Interviewer: A tyrosine sits in a loop of this site, next to a proline, a valine and a methionine. The target is a type II toxin-antitoxin system HicB family antitoxin from Planctomycetota, possibly just one domain of it.

The target sequence is: MLAEAGRIASTYSYVVEPSEEAGGYFGRTLELPYVMGDGRTQEACIDSVREATICAIATMLERGESPPEGATSPRSEQVNIRLTAMERLRIDLEARRAGFRSVSDYIRTAALRGTD

The starting design, an 83-residue minibinder, is: FKQELEFQKAFLAMLREFGRIVIAKVPLTPEIEQQLKDNIGQMQPLYDKIDAVTNATPKEVAELLQEVLKLYRDLRPILKKIN

Backbone model:
Amino acid sequence: MLAEAGRIASTYSYVVEPSEEAGGYFGRTLELPYVMGDGRTQEACIDSVREATICAIATMLERGESPPEGATSPRSEQVNIRLTAMERLRIDLEARRAGFRSVSDYIRTAALRGTD
Amino acid sequence: FKQELEFQKAFLAMLREFGRIVIAKVPLTPEIEQQLKDNIGQMQPLYDKIDAVTNATPKEVAELLQEVLKLYRDLRPILKKIN
């Protein structure tokens, strides 16, 4: 629960602004705008917001809910497909023709092409 | 201003739910359990106070935010004792 929440939170972006009232900073999570924190320094404020984000994500995971994908997420997801020999050969050739060094990169790019 | 108050309420609701999950699933000393219960027990009245606001000025919204942030600041050391 908390380890997974921490891993997801590490991919999130935080917004920090000066706060006159605290003599410091107020922070908010970009991906979960209701999640907030504060601190006297920028670093303390980010730590506060990150901890609150972990709490929010852990709560979602415990309830069986899917937290949003972080803006800086690594490519952590894997999908396995099975291909005929001819499909594989054709995809390999197309990847090379398109200038890709990796079949995986080509497949990802091609599948996402029209998702704008 | 209405959106900010909704965020404050959502934050309180999330923190309260997280605290309830910890109490239910994590072995806690009676002292830590009571501290956590006392802290999250203050969140519902503040939630209700914010929910009742109809025509807040920017100053009132900021004052409510400070009450919300104080409860979260008080919660953090309690959670640290658990780890």

How do they meet?

Designer: All structures and outcomes here are computed predictions, not measurements. The binder's first helix runs from that tyrosine, the target's Tyr34, along a target helix bearing Ala52, Cys55 and Thr59. Its third helix lies across the target's strands at Phe26 and Asp38 and reaches Ser48 and Glu51.

Interviewer: Each step modifies the working design, the best so far. What happens with K25I, A62I and Y72I together?

Designer: They are predicted to impair binding severely, and no reliable pose emerges. Isoleucine can reproduce neither the salt bridge from binder Lys25 to target Glu62 nor the hydrogen bonds from binder Tyr72 to the target backbone at Ser48 and Ala52. Binder Ala62 only grazed target Glu21. The lost polar contacts may be responsible, but no substitution is tested alone.

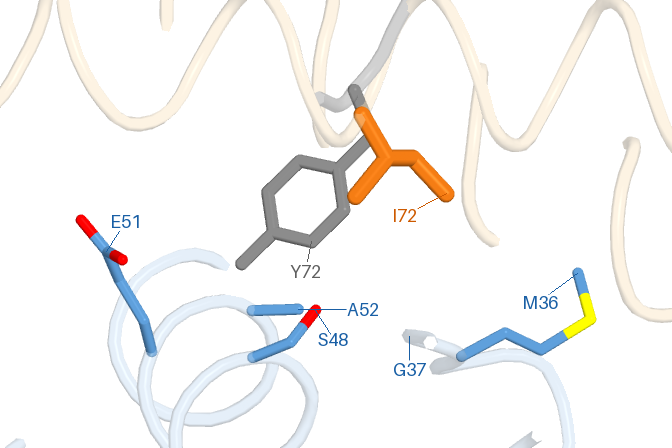
Y72I laid onto the earlier pose near target Ser48 and Ala52, with the old side chain gray, the new one orange and target residues blue. These views use one predicted model apiece and draw its polar contacts as dashes; only those that persist from model to model count as bonds in the text.

Interviewer: What about F11K?

Designer: It is predicted to be very harmful. Phe11, in the binder's first helix, rests against the target's Tyr34, Val35, Met36 and Ala52. With lysine there is no dependable pose, probably because a charge is costly to bury in so nonpolar a patch.

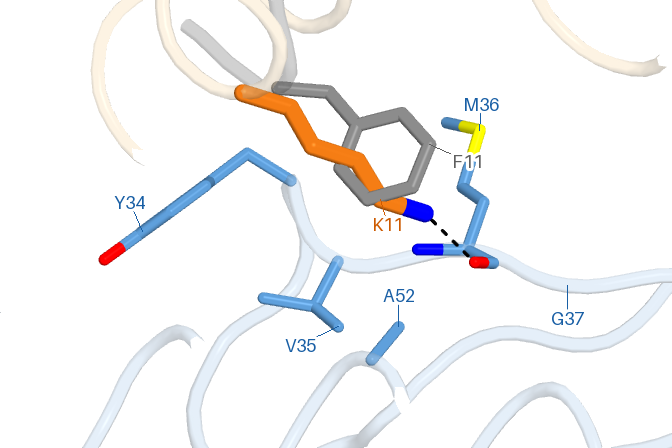
F11K with target Tyr34, Val35, Met36 and Ala52.

Interviewer: And F11V?

Designer: Predicted binding again suffers greatly. Valine still touches target Tyr34 and Met36 but misses Val35 and Ala52. Elsewhere, binder Ile21 loses target Met1, and binder Leu69 loses target Gly37. The patch seems to need bulk as well as nonpolar character.

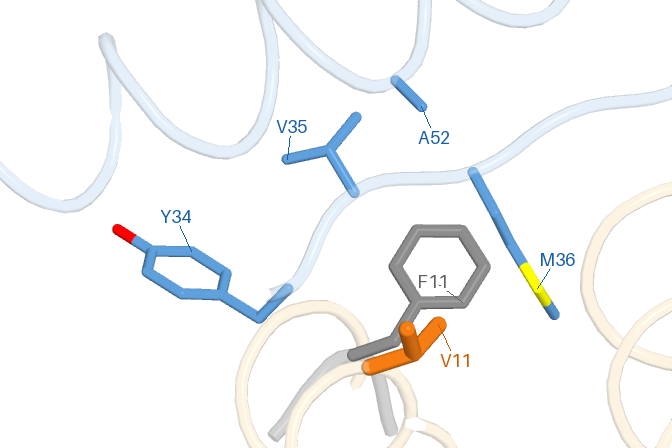
F11V with target Tyr34, Val35, Met36 and Ala52.

Interviewer: How do F7Q, V53T and A62K fare?

Designer: Together they are predicted to improve binding, and this becomes the working design. In the binder's first helix, Gln7 keeps phenylalanine's contacts with target Pro33 and Tyr34 and adds a hydrogen bond to Arg28. In the third, Lys62 is long enough to form a salt bridge with target Glu21. Binder loop position 53 has no lasting target contact before or after, and binder Leu65 loses target Met36. Either new polar contact could contribute, but this step cannot separate them.

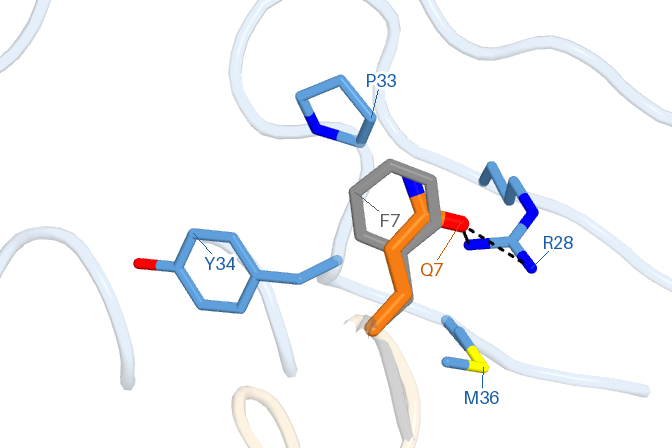
F7Q with target Arg28, Pro33, Tyr34 and Met36.

Interviewer: What comes of F18E, I21R and R76L?

Designer: Expect a large loss of binding, with no trustworthy pose. Binder Phe18 covered target Leu2, Cys55 and Ala58, while binder Ile21 leaned on target Thr59 and Glu62. Both become charged. Meanwhile binder Arg76, which paired with target Glu51, loses its charge. Any of these could do the damage.

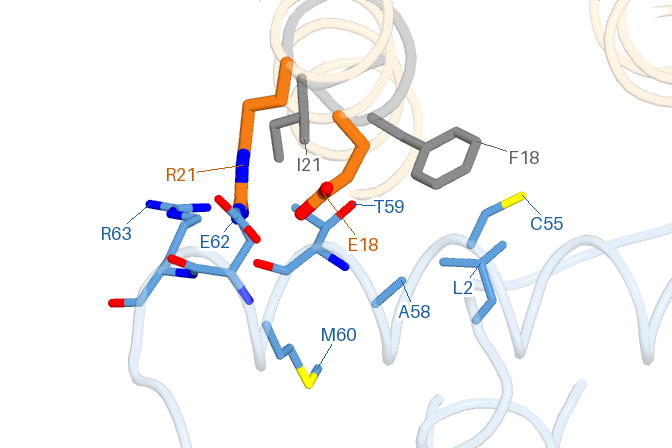
F18E and I21R laid onto the earlier pose near target Leu2, Cys55, Ala58, Thr59 and Glu62.

Interviewer: And K80R?

Designer: That is predicted to be harmless but no help, so the working design stays. Either positive side chain, at this spot in the binder's third helix, forms a salt bridge with target Glu51.

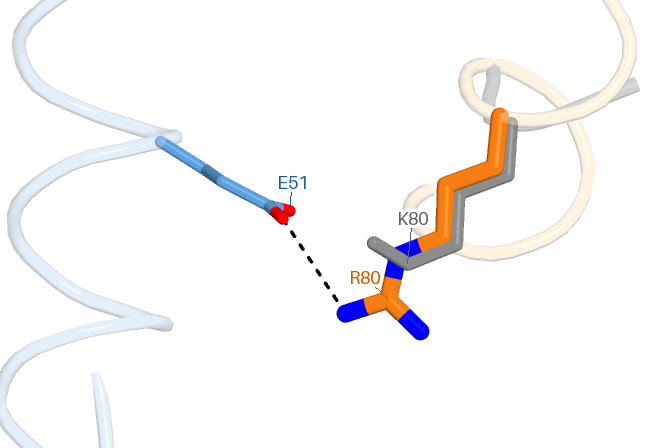
K80R with target Glu51.

Interviewer: What does F1N do?

Designer: It is predicted to be helpful and joins the working design. Neither phenylalanine nor asparagine at the binder's first position stays in touch with the target, so the contacts don't explain the gain.

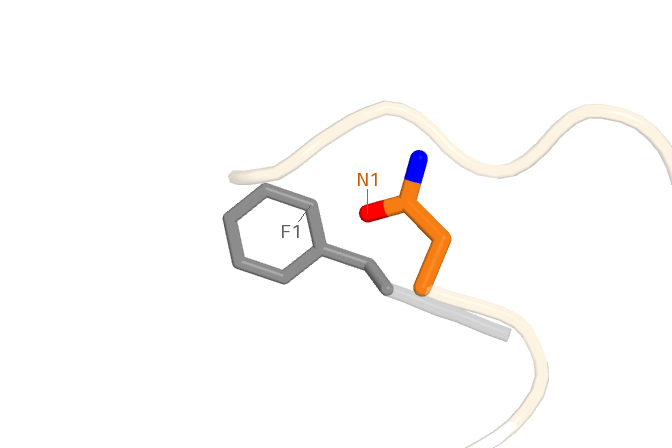
F1N, with no target residue close enough to draw.

Interviewer: How about I21V, Q66L and R76E?

Designer: The combination is predicted to impair binding and is set aside. The binder's shorter Val21 keeps target Met1 and Glu62 but loses Thr59. Binder Leu66 touches target Glu21, as glutamine did. Binder Glu76 hydrogen-bonds to target Ser48 but forfeits the salt bridge with Glu51. Reduced packing and the reversed charge are both plausible causes.

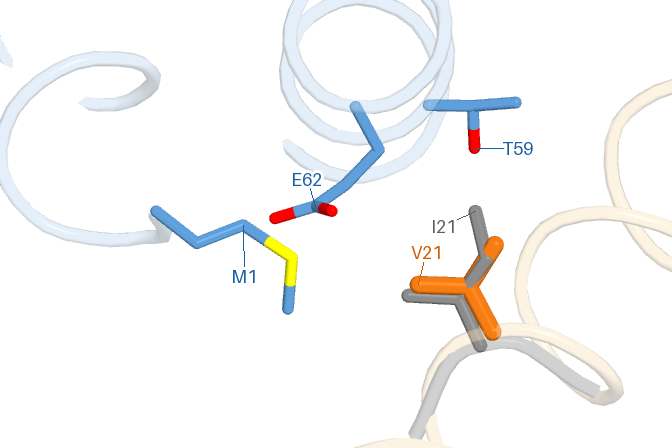
I21V with target Met1, Thr59 and Glu62.

Interviewer: What is the effect of E63Q?

Designer: Predicted binding is essentially unchanged, and it is not kept. This position in the binder's third helix has no persistent target contact with or without its charge.

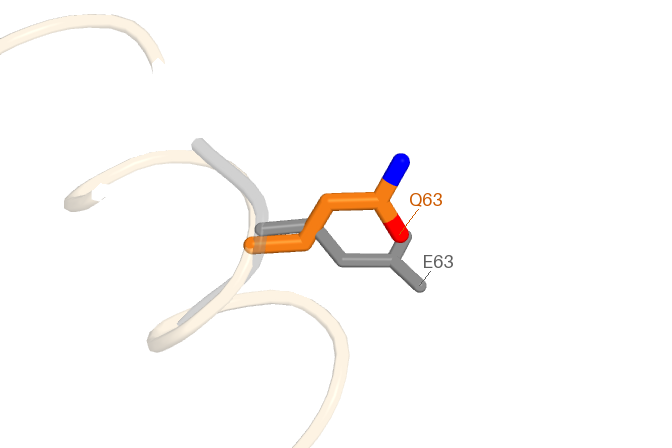
E63Q, with no target residue near enough to show.

Interviewer: And Q7F?

Designer: The reversal is predicted to be neutral, so the binder keeps Gln7. Phenylalanine gives up the hydrogen bond to target Arg28 but touches Pro33 as well as Tyr34, and binder Leu65 regains target Met36. This suggests that the hydrogen bond is dispensable, and that F7Q may not explain the earlier gain.

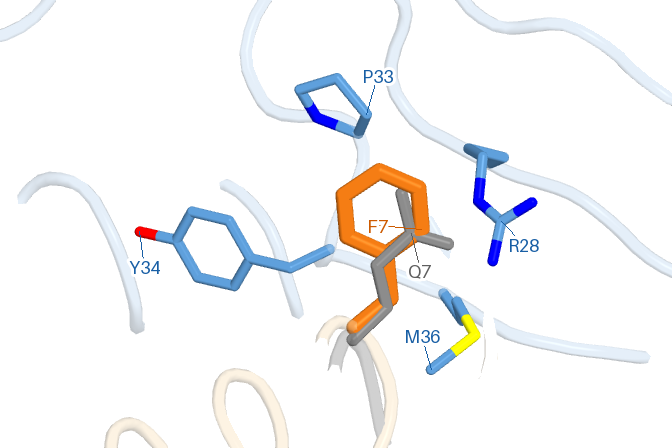
Q7F with target Arg28, Pro33, Tyr34 and Met36.

Interviewer: What about L69M?

Designer: It makes little predicted difference and is not adopted. Leu69, in the binder's third helix, lies on target Phe26, Gly37 and Asp38. Flexible methionine keeps all three and adds Met36, which binder Leu65 also reaches, without evident benefit.

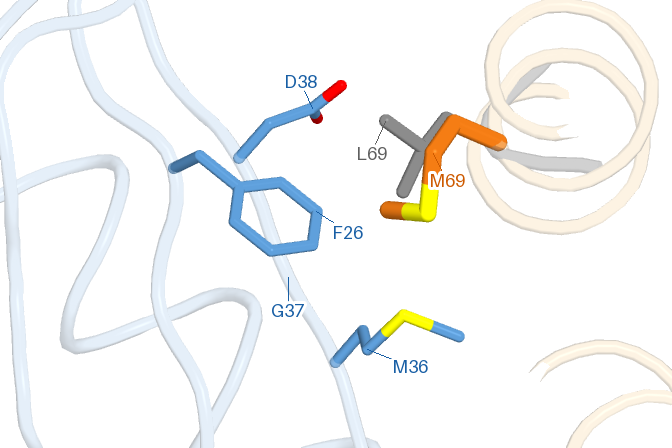
L69M with target Phe26, Met36, Gly37 and Asp38.

Interviewer: And L69R?

Designer: Also predicted to be harmless, with no gain, so leucine stays. Arginine lies against target Ala22, Phe26 and Asp38, forms a salt bridge with Asp38, and hydrogen-bonds to the backbone of Glu21 and Ala22. It loses Gly37. Binder Leu65 gains target Met36, while binder Tyr72 stops packing against target Ser48. A charge is probably tolerated here because it finds polar partners.

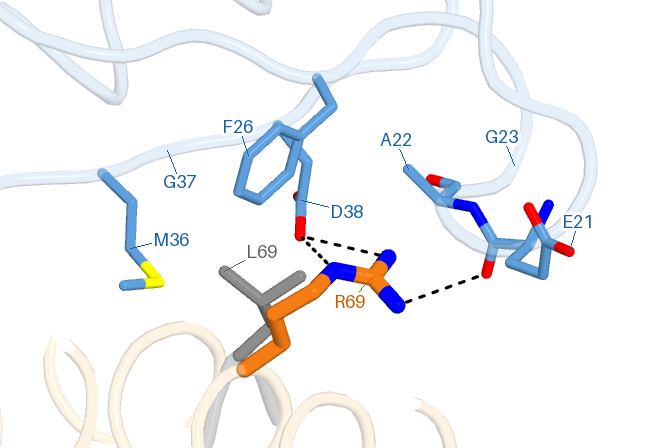
L69R with target Glu21, Ala22, Phe26 and Asp38.

Interviewer: How does E17K fare?

Designer: Binding is expected to stay about level, and the working design stands. In the binder's first helix, lysine touches target Thr59 as glutamate did, and also meets Arg63. The neighboring positive charges seem to cost little, perhaps because water screens them.

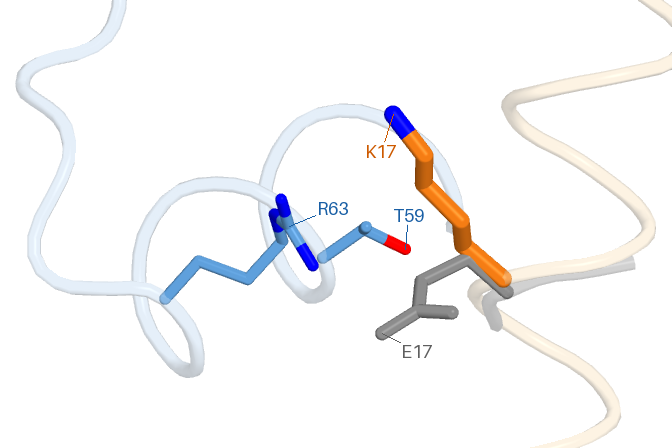
E17K with target Thr59 and Arg63.

Interviewer: What happens with Q7R?

Designer: It is predicted neither to help nor to harm, and is left out. The hydrogen bond to target Arg28 gives way to a close approach of like charges, but arginine's long chain lies against Pro33 and Tyr34. All three side chains seen at binder position 7 touch Tyr34, which may matter more than their differences.

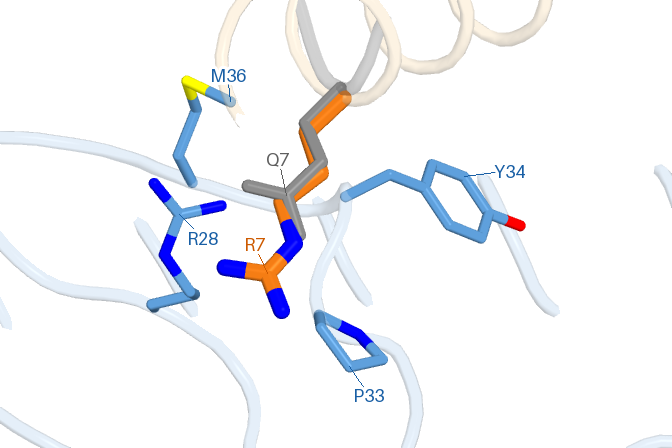
Q7R with target Arg28, Pro33 and Tyr34.

Interviewer: And E4A, Q7F and Q8F?

Designer: Predicted binding hardly moves, so none is retained. Binder Glu4 has no stable target contact in the working design, nor does alanine. Binder Phe7 trades the hydrogen bond for packing against target Arg28 and Pro33, while keeping Tyr34. Binder Phe8 rests on target Met36, which glutamine only brushed, and binder Leu69 gains target Ala22 and Met36. More contact does not necessarily mean stronger predicted binding.

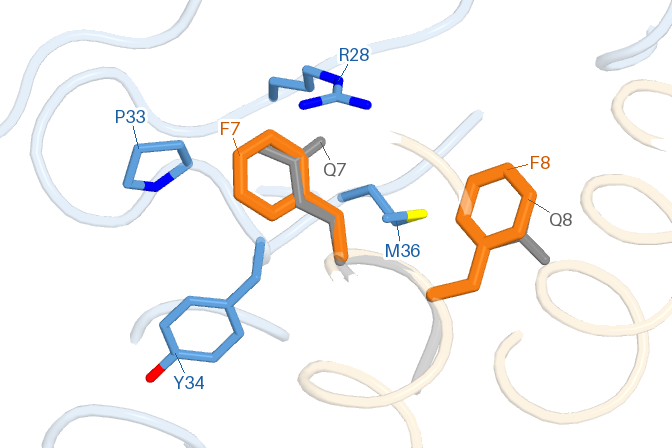
Q7F and Q8F with target Arg28, Pro33, Tyr34 and Met36.

Interviewer: What about L65Q, L69Y and R76M?

Designer: These third-helix substitutions are predicted to impair binding sharply and are dropped. Binder Gln65 loses leucine's contact with target Phe26 and only skims Arg28 and Met36. Binder Tyr69 keeps leucine's partners and adds target Met36. Binder Met76 touches target Glu51 but loses the salt bridge and Ser48. Every step replacing Arg76 fares worse, which hints that it matters, though it never changes alone.

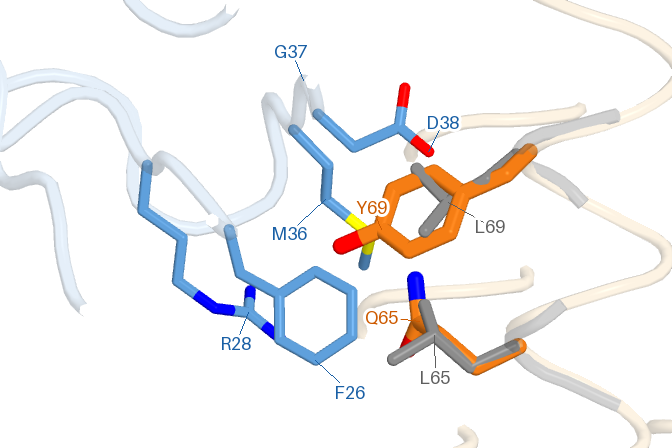
L69Y and L65Q with target Phe26, Arg28, Met36, Gly37 and Asp38.

Interviewer: Which design is best overall?

Designer: The one carrying F1N, F7Q, V53T and A62K. It is predicted to bind far better than the start, with a confidently modelled interface.

Its sequence is: NKQELEQQKAFLAMLREFGRIVIAKVPLTPEIEQQLKDNIGQMQPLYDKIDATTNATPKEVKELLQEVLKLYRDLRPILKKIN

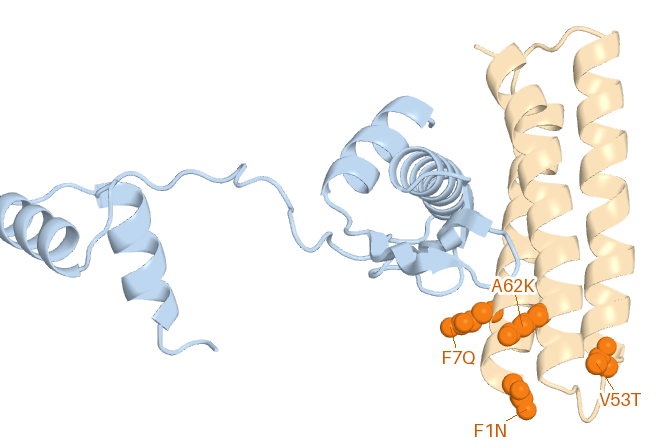
The final complex, with the target pale blue, the binder pale orange and side chains differing from the start as orange spheres.

Interviewer: So what does this target want from a binder?

Designer: The predictions favor a nonpolar stripe along the binder's first helix. The clearest case is a large ring at Phe11, over target Val35, Met36 and Ala52. Binder Met14, Phe18 and Ile21 extend the stripe across the target helix, though none is tested alone.

The favored design also offers positive side chains to the target's acidic residues: Lys25 to Glu62, Lys62 to Glu21, Arg73 to Asp38, and Arg76 and Lys80 to Glu51. Binder Tyr72 hydrogen-bonds to the target backbone, and binder Leu65 covers target Phe26. Their individual contributions remain uncertain, while binder positions 7, 17, 63 and 69 accept the single substitutions tried.

Above all, the predictions argue against a small or charged residue at binder position 11. More tentatively, they discourage charging Phe18 and Ile21, making Leu65 polar, or giving up Lys25, Tyr72 or Arg76.